# Side-chain edits in a minibinder against a Hymenobacter tellurite resistance protein

The starting design is a helical minibinder of 74 residues, modelled against a tellurite resistance protein from Hymenobacter, or possibly one domain of it.

Target sequence: MGLFDKVFGGPAVQNNPFTEPREAFFAILYACMSADGSVDNEEINALVVLTQQKALFRGVSVLDLYRRIAPKVVSLGARKETVALAAPFVPQDLRATLFANCVDFAAADGIVGPAEQALLEQLAQALALDESESHTIIEVIIIKNKG

Starting binder sequence: MSEEKIKKAFEAVADFLESKGFDAEEEALEAMEKNGGDDETALLSFILQVIIHNNLDAEEIEELFEAIEEVESQ

Predicted complex (target, then binder):
């Protein structure tokens, strides 16, 4: 922990683009969806449907959410930096929910590649999830996504 | 968003892509036909498909949304 982290409440407080809880949640979903280097249109549609249906995003213009977040994620080079900056701002009662949705994208065909594994491990740690819980979530989602 | 604005937004996204040298009109028309042409979900998916599959940078993404917002304000 750096000296100035205590003064300013940590590196996530200063020029962090993801301090709004809904934006933090979405930014991590976006980063996790794009982790395997190949994103199909069905994964993109699933993300869109999720943002239209989750209670977290009610009352939010989904188009405006995309306008605010997509350039920020792209500017950071996306994945690990996005997770580190956004995870502290995800509401605690939604962290396991977010992790489950990220696993769902990474294991859409029941297989998790090395890049997805590394990002999901980082995410579980950044969200401070219990290791047993995160392993259970992965196992259940792999079972659900078979076929 | 009204069906008219959704259709105009599809056209704005396709026009933006062609202005950058990409051929997007066939994909925009196919997406419109597949879902009756006016589905907001289809528009939002198309926007993200454009951003991701063409590797748009932050400035290009901002330009895309400016074109869409211009249609919405009419």
């Amino acid at each position: 922990m750096g000296l100035f982290d205590k003064v300013f409440g940590g590196p996530a407080v200063q020029n962090n683009p993801f301090t709004e809880p809904r934006e933090a949640f979405f930014a991590i979903l976006y980063a996790c969806m794009s982790a395997d280097g190949s994103v199909d249109n069905e994964e993109i549609n699933a993300l869109v449907v999720l943002t239209q249906q989750k209670a977290l995003f009610r009352g939010v213009s989904v188009l405006d959410l995309y306008r605010r977040i997509a350039p920020k994620v792209v500017s950071l080079g996306a994945r690990k930096e996005t997770v580190a900056l956004a995870a502290p701002f995800v509401p605690q009662d939604l962290r396991a929910t977010l992790f489950a949705n990220c696993v769902d994208f990474a294991a859409a065909d029941g297989i998790v590649g090395p890049a997805e594994q590394a990002l999901l491990e980082q995410l579980a740690q950044a969200l401070a999830l219990d290791e047993s819980e995160s392993h259970t979530i992965i196992e259940v989602i792999i079972i659900k996504n078979k076929g | 968003m009204s069906e008219e604005k959704i259709k105009k937004a599809f056209e704005a996204v396709a026009d933006f892509l062609e202005s950058k040298g990409f051929d997007a009109e066939e994909e925009a028309l196919e997406a419109m036909e597949k879902n009756g042409g006016d589905d907001e979900t289809a528009l939002l998916s198309f926007i993200l498909q454009v951003i991701i599959h063409n590797n748009l940078d932050a400035e290009e993404i901002e330009e895309l949304f400016e074109a869409i917002e211009e249609v919405e304000s009419q």

The binder sits on a mostly helical surface. From its helix 3, L44, L48 and I52 cover a patch that includes target Y30, I44, V48, L63 and Y66, while T41, S45 and H53 hydrogen-bond to target Q52, N45 and N41, respectively. From helix 4, A58, I61, E62 and F65 lie along the stretch from target L63 to V74, and E69 forms a salt bridge with target R67.

All structures and binding outcomes here are predicted, and none is measured. Each round is compared with the parent, the best design up to that point. Residues belong to the binder unless labelled as the target's.

## Round 1. L48Y+E72T

For the L48Y+E72T variant, the predicted strength of binding shrinks. L48 rests against target I44 and Y66, and tyrosine additionally reaches target Y30, M33 and L47. T72 gives up a marginal contact with target L63. The wider reach brings no net benefit, perhaps because the ring is too bulky, and the parent stays.

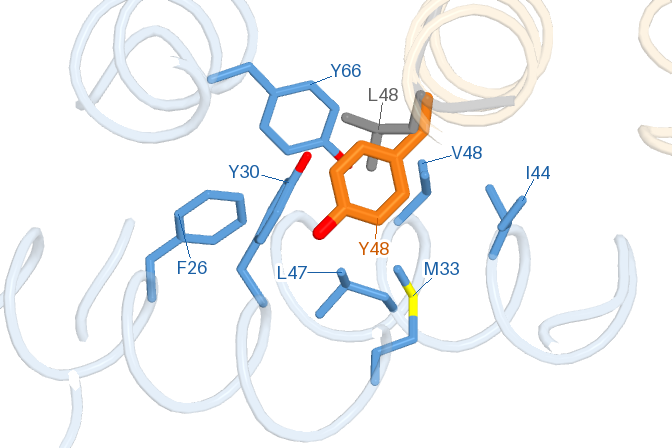
L48Y among target Y30, M33, I44, L47 and Y66, with the old side chain gray, the new one orange and target residues blue. These views use one predicted model apiece and draw its polar contacts as dashes; the discussion ignores those that don't recur across predictions.

## Round 2. I52K+I61T

The predicted outcome for I52K+I61T is a loss of affinity. K52 trades isoleucine's contacts with target V39 and I44 for contact with target M33 and a hydrogen bond to target S34. T61 no longer reaches target V74. Both edits put polar groups on largely nonpolar surface, a plausible cost, and neither is kept.

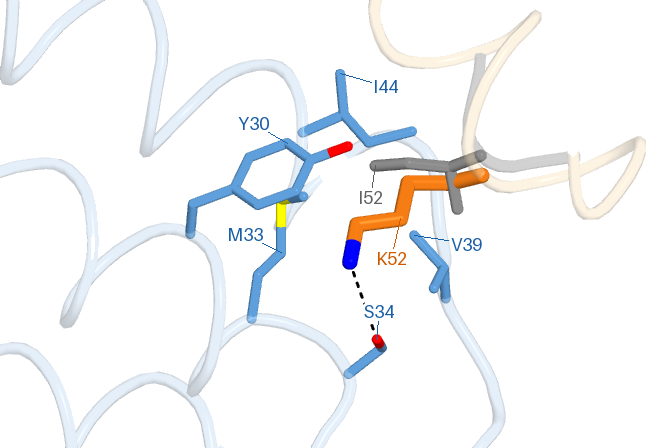
I52K with target Y30, M33, S34, V39 and I44.

## Round 3. L48R+H53I

The modelled outcome of L48R+H53I is no real change in binding to the target. R48 leaves target Y66 and forms a salt bridge with target E43, while I53 meets target V39 in place of histidine's hydrogen bond to target N41. The binder shifts, loosening its hold on target V48 and Q52. Gains and losses appear to cancel, and the parent stands.

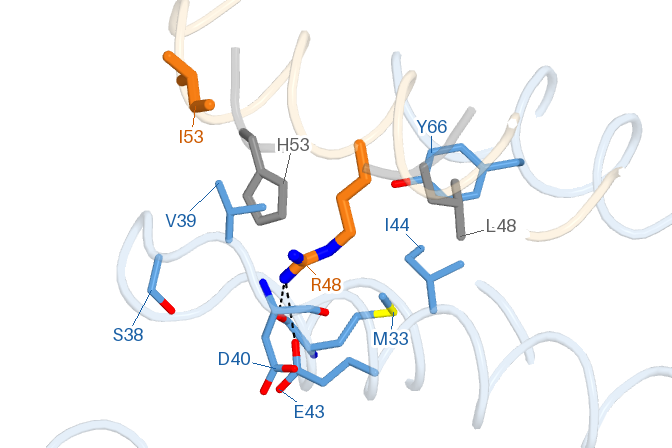
L48R+H53I with target M33, V39, E43, I44 and Y66.

## Round 4. E30D+K34L

All told, the E30D+K34L variant is predicted to bind the target more strongly. Neither original helix 2 residue has a steady target contact. The shorter D30 now hydrogen-bonds to target N41, and L34 lies against target N41, E42 and N45, whose side-chain carbons can accommodate a nonpolar neighbour. Recruiting helix 2 probably explains the gain, and this variant becomes the parent.

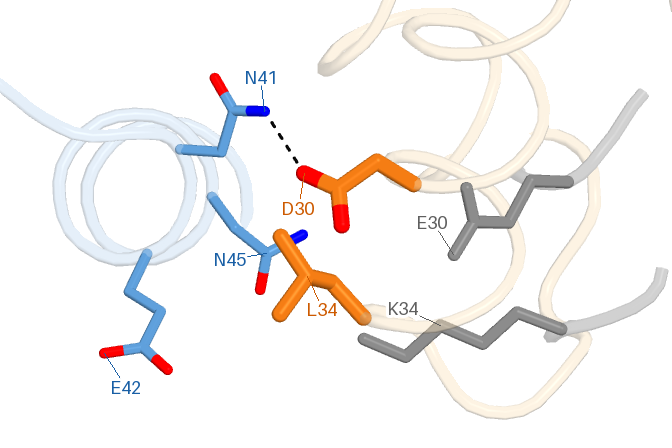
E30D+K34L with target N41, E42 and N45, the old binder laid onto the new pose.

## Round 5. L44M+A58V

With L44M+A58V, the computed strength of binding falls. M44 keeps leucine's nonpolar partners but loses target Q52. The larger V58 retains target P71 and loses target S75, and E62 also parts from target P71. These modest changes in shape seem to spoil a close fit, so both are dropped.

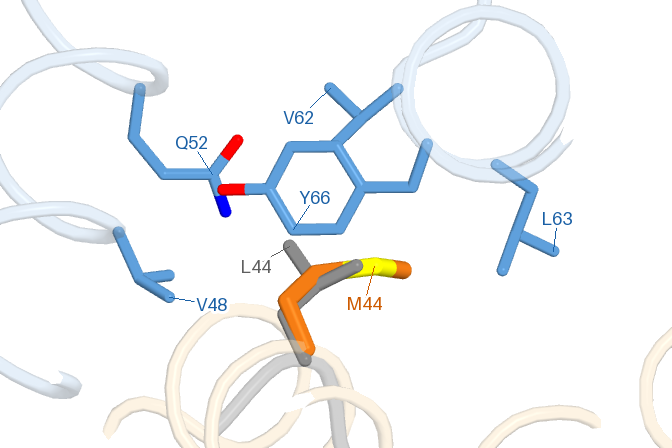
L44M with target V48, Q52, V62, L63 and Y66.

## Round 6. L34Y+F65Y

For L34Y+F65Y, the prediction is a large loss of affinity. Y34 gains a backbone hydrogen bond with target N45 but leaves target N41. Y65 hydrogen-bonds to the backbone of target L63 and leaves target Y66. Helix 4 also loses contacts with target P71, V74 and S75, which the new polar interactions apparently cannot offset. The parent is unchanged.

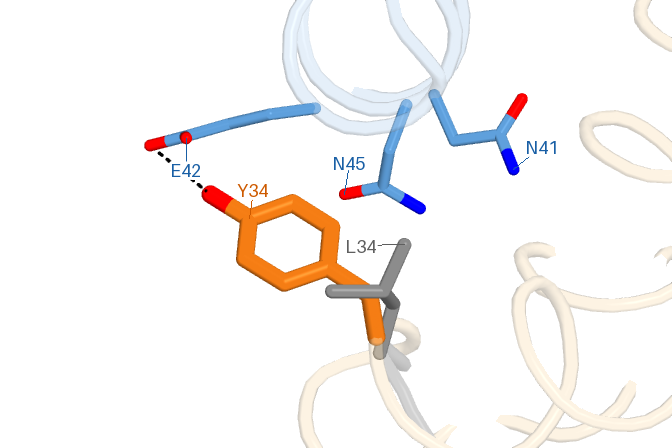
L34Y with target N41, E42 and N45.

## Round 7. D57T+I61V

The expected outcome of D57T+I61V is a loss of binding. Loop position 57 only grazes target V74 with either side chain. V61, one carbon shorter than isoleucine, falls short of target V74, as threonine did in round 2, and T41 loses its bond to target Q52. The shortening is the likelier cause, and the pair is set aside.

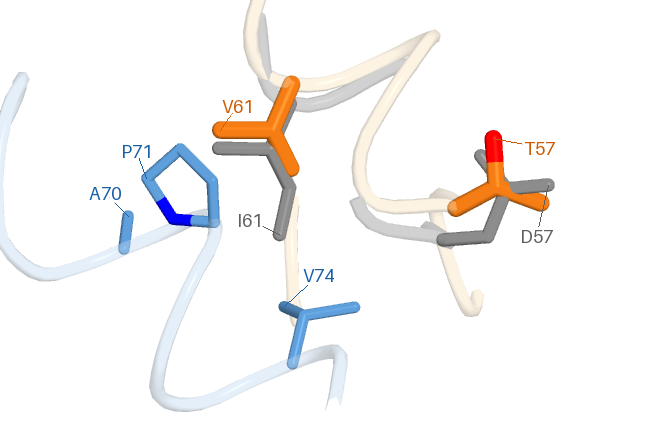
D57T+I61V with target A70, P71 and V74.

## Round 8. L48Y+E62M

Overall, L48Y+E62M is predicted to bind much more weakly. Y48 again spreads to target Y30, M33 and L47. M62 touches target P71 just as glutamate does, and A58 loses target S75. The contacts do not explain so large a drop, though tyrosine at 48 is a recurring suspect. The parent stays.

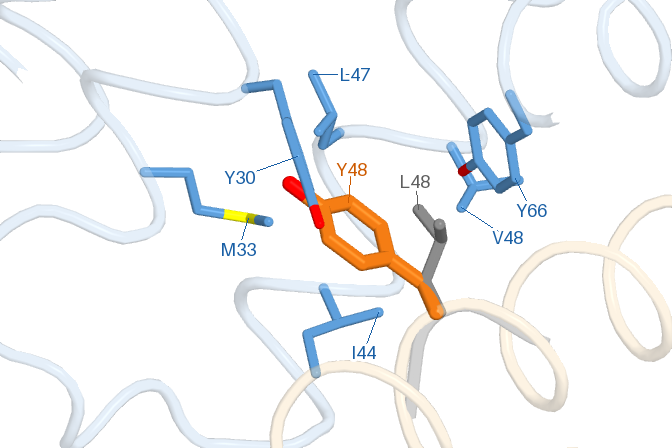
L48Y with target Y30, M33, I44, L47, V48 and Y66.

## Round 9. E27Y+L48V

For the E27Y+L48V variant, modelled binding weakens. Y27 loses glutamate's faint contact with target N41. V48 still meets target I44 and Y66, but L44 loses target Y66 and I52 loses target Y30. Valine may be too small to keep this cluster seated, and neither edit is retained.

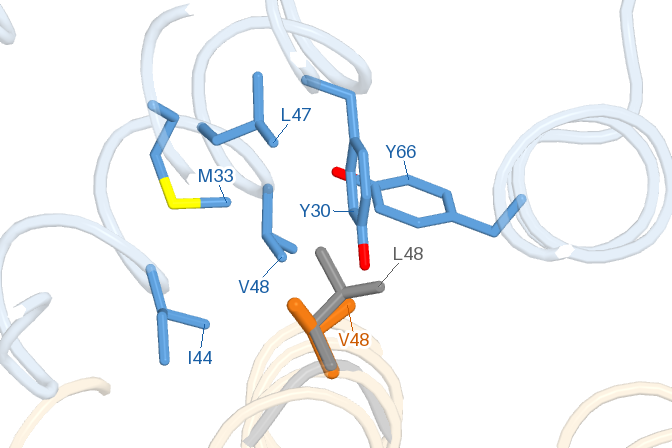
L48V with target Y30, M33, I44, L47, V48 and Y66.

## Round 10. I51E+E69K

The computed result for I51E+E69K is lower affinity. I51 only brushes target Y30 and A70, whereas E51 hydrogen-bonds to target Y30 and Y66. K69 abolishes the salt bridge with target R67, although it removes a like-charge pairing with target D64. The lost bridge and the cost of shielding a carboxylate from water may outweigh the new bonds. The parent holds.

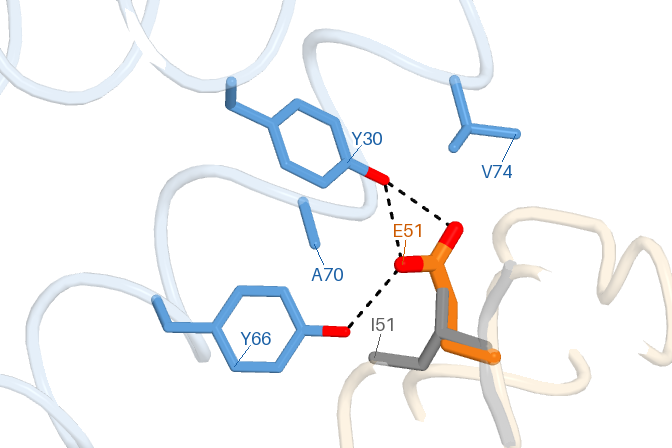
I51E with target Y30, Y66, A70 and V74.

## Round 11. S45A+F65Y

The predicted outcome of S45A+F65Y is weaker binding to the target. A45 lacks the hydroxyl that bonds to target N45, and Y65 loses target L63. As in round 6, helix 4 gives up contacts with target P71, V74 and S75, suggesting that the added hydroxyl at 65 disturbs its seating. Both edits are discarded.

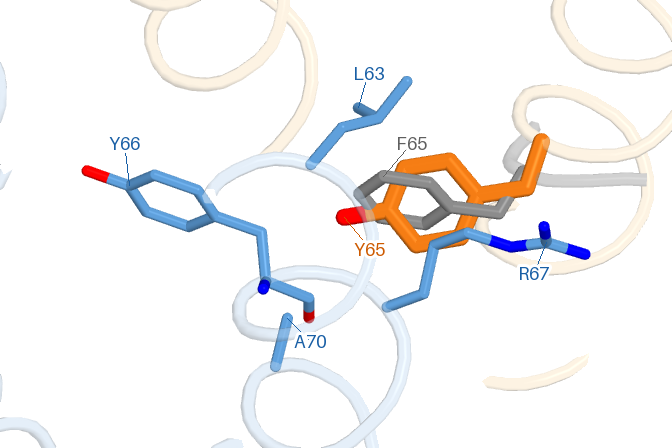
F65Y with target L63, Y66, R67 and A70.

## Round 12. E40Y+Q49M

Taken as a whole, E40Y+Q49M is expected to bind more strongly. Y40 lies against target Q52, which glutamate scarcely reaches. M49 keeps glutamine's partners, target N41 and I44, with a nonpolar side chain better suited to the isoleucine. Although some contacts lapse elsewhere, either edit could account for the gain, and both enter the parent.

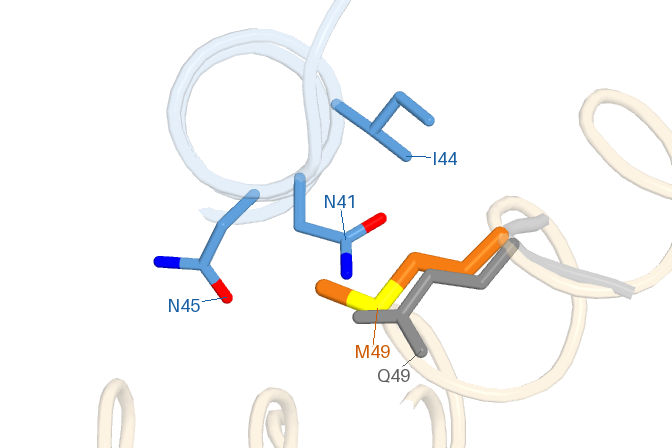
Q49M with target N41, I44 and N45.

## Round 13. S45P+F65V

For S45P+F65V, the predicted strength of binding declines. P45 touches target N45 and V48 but cannot donate serine's hydrogen bond, and proline tends to strain a helix. V65 keeps only a trace of contact with target L63, where phenylalanine also covers target Y66 and R67. The binder shifts, and the parent is retained.

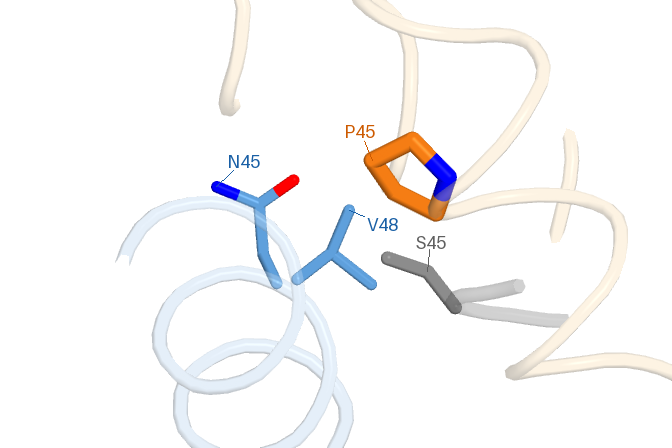
S45P with target N45 and V48.

## Round 14. N35A+D57T

The modelled result for N35A+D57T is a gain of affinity. A35 gives up a hydrogen bond to target N45, and T57 remains marginal to target V74. Elsewhere, L34, L48 and A58 regain target N41, I44 and S75, respectively. The edited residues' own contacts do not explain the gain, though alanine may stabilize helix 2. This variant becomes the parent.

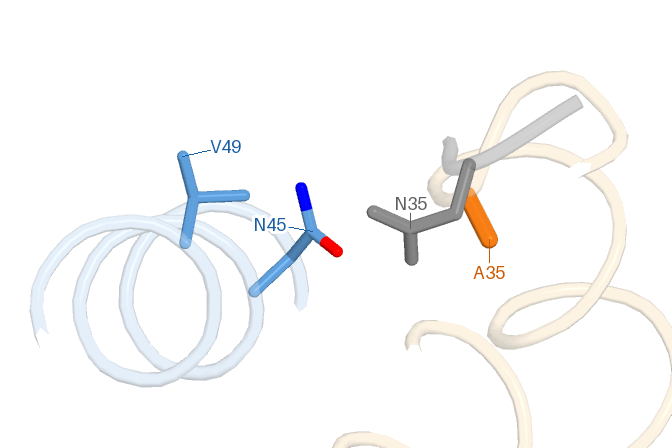
N35A with target N45 and V49.

## Round 15. L34F+L48D

The computed outcome of L34F+L48D is a large loss of binding. F34 keeps leucine's partners and adds a backbone hydrogen bond with target N45. D48 hydrogen-bonds to target Y30 and Y66, while L44 loses target Y66. Burying a short, charged side chain beside target I44 probably costs more than those bonds return. Neither edit is kept.

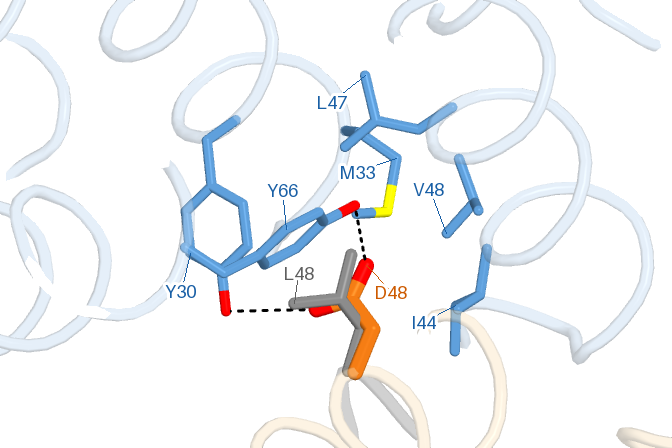
L48D with target Y30, M33, I44, L47, V48 and Y66.

## Round 16. T41A+L48Y

On balance, T41A+L48Y is predicted to bind far more weakly. A41 cannot hydrogen-bond to target Q52, although D38 now does. Y48 reaches target Y30 and L47, but S45 loses its bond to target N45 and I52 leaves target I44. The ring plausibly displaces its neighbours, and the parent stays.

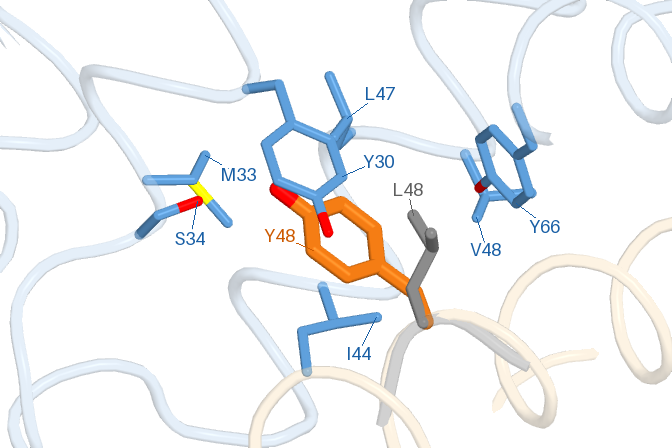
L48Y with target Y30, M33, S34, I44, L47, V48 and Y66.

## Round 17. L34M+E72F

For the L34M+E72F variant, expected binding strength drops. M34 meets the same target N41, E42 and N45 as leucine, and F72 firms up a marginal contact with target L63. The contacts offer no explanation for the loss, and the parent is kept.

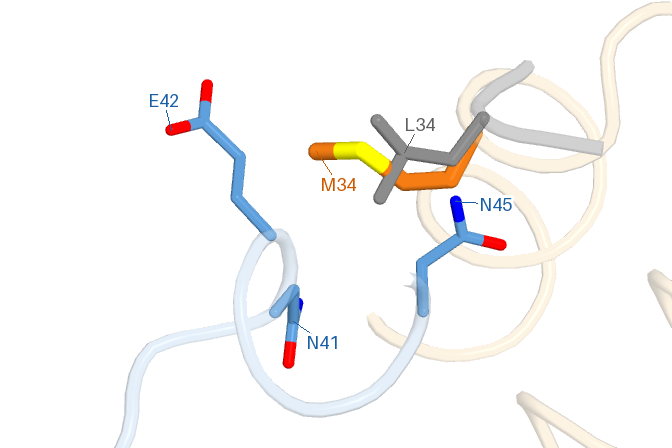
L34M with target N41, E42 and N45.

## Round 18. L34A+A58G

The prediction for L34A+A58G is reduced affinity. A34 stays on target N45, adding a backbone hydrogen bond, but cannot reach target N41 or E42. G58 only skims target P71 and S75, which alanine's methyl group contacts. Both edits remove nonpolar surface, the probable cause, and both are dropped.

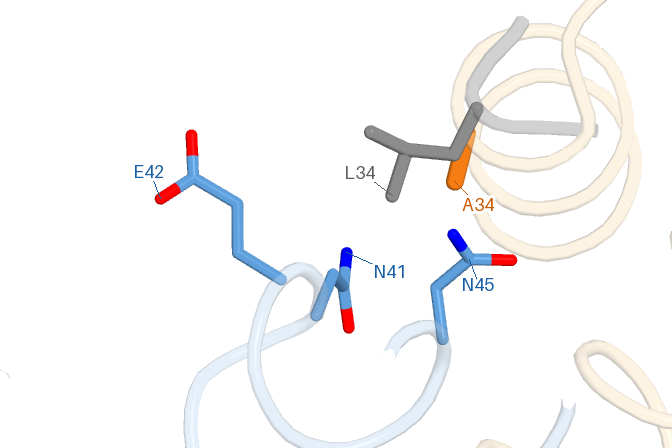
L34A with target N41, E42 and N45.

## Round 19. L44Y+E62Q

The modelled outcome of L44Y+E62Q is a steep loss of binding. Y44 loses leucine's contacts with target Q52 and Y66. Q62 leaves target P71 to hydrogen-bond with target R67, while A58 loses target P71 and S75 and I61 loses target V74. The ring may wedge the surfaces apart, though the edits are not separated. The parent stands.

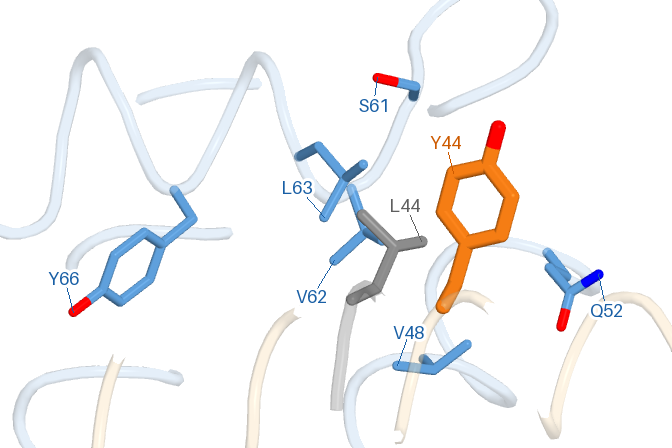
L44Y with target V48, Q52, V62, L63 and Y66.

## The final design

The best design is that of round 14, carrying E30D+K34L+N35A+E40Y+Q49M+D57T. It is predicted to bind far more strongly than the start, with a confidently modelled interface, although Y40 is no longer among its steady contacts.

Final binder sequence: MSEEKIKKAFEAVADFLESKGFDAEEEALDAMELAGGDDYTALLSFILMVIIHNNLTAEEIEELFEAIEEVESQ

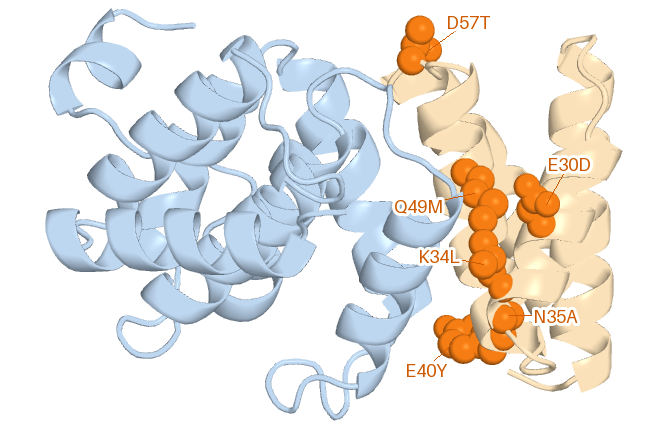
The final complex, with the target pale blue, the binder pale orange and side chains that differ from the start as orange spheres.

## What the target wants

Because every edit came in a pair, preferences at single positions are inferences. The predictions favor an aliphatic core of L44, L48 and I52 over target Y30, I44, V48, L63 and Y66, with M49 alongside. Helix 4 does best with a small A58 at target P71 and S75, an I61 long enough to reach target V74, and a hydroxyl-free F65 across target L63, Y66 and R67. On helix 2, leucine is the favored residue at 34, against target N41, E42 and N45.

Around this core, the models favor hydrogen bonds from D30 and H53 to target N41, from T41 to target Q52 and from S45 to target N45, plus an acidic E69 opposite target R67.

The predictions argue against tyrosine at 44, 48 or 65, shorter side chains at 34, 48, 61 or 65, and carboxylates at 48 or 51. Arginine at 48 breaks even only in a shifted pose, paired with H53I and bridging to target E43. Extra contacts or hydrogen bonds do not by themselves improve predicted binding, which seems to depend more on keeping helices 3 and 4 closely seated.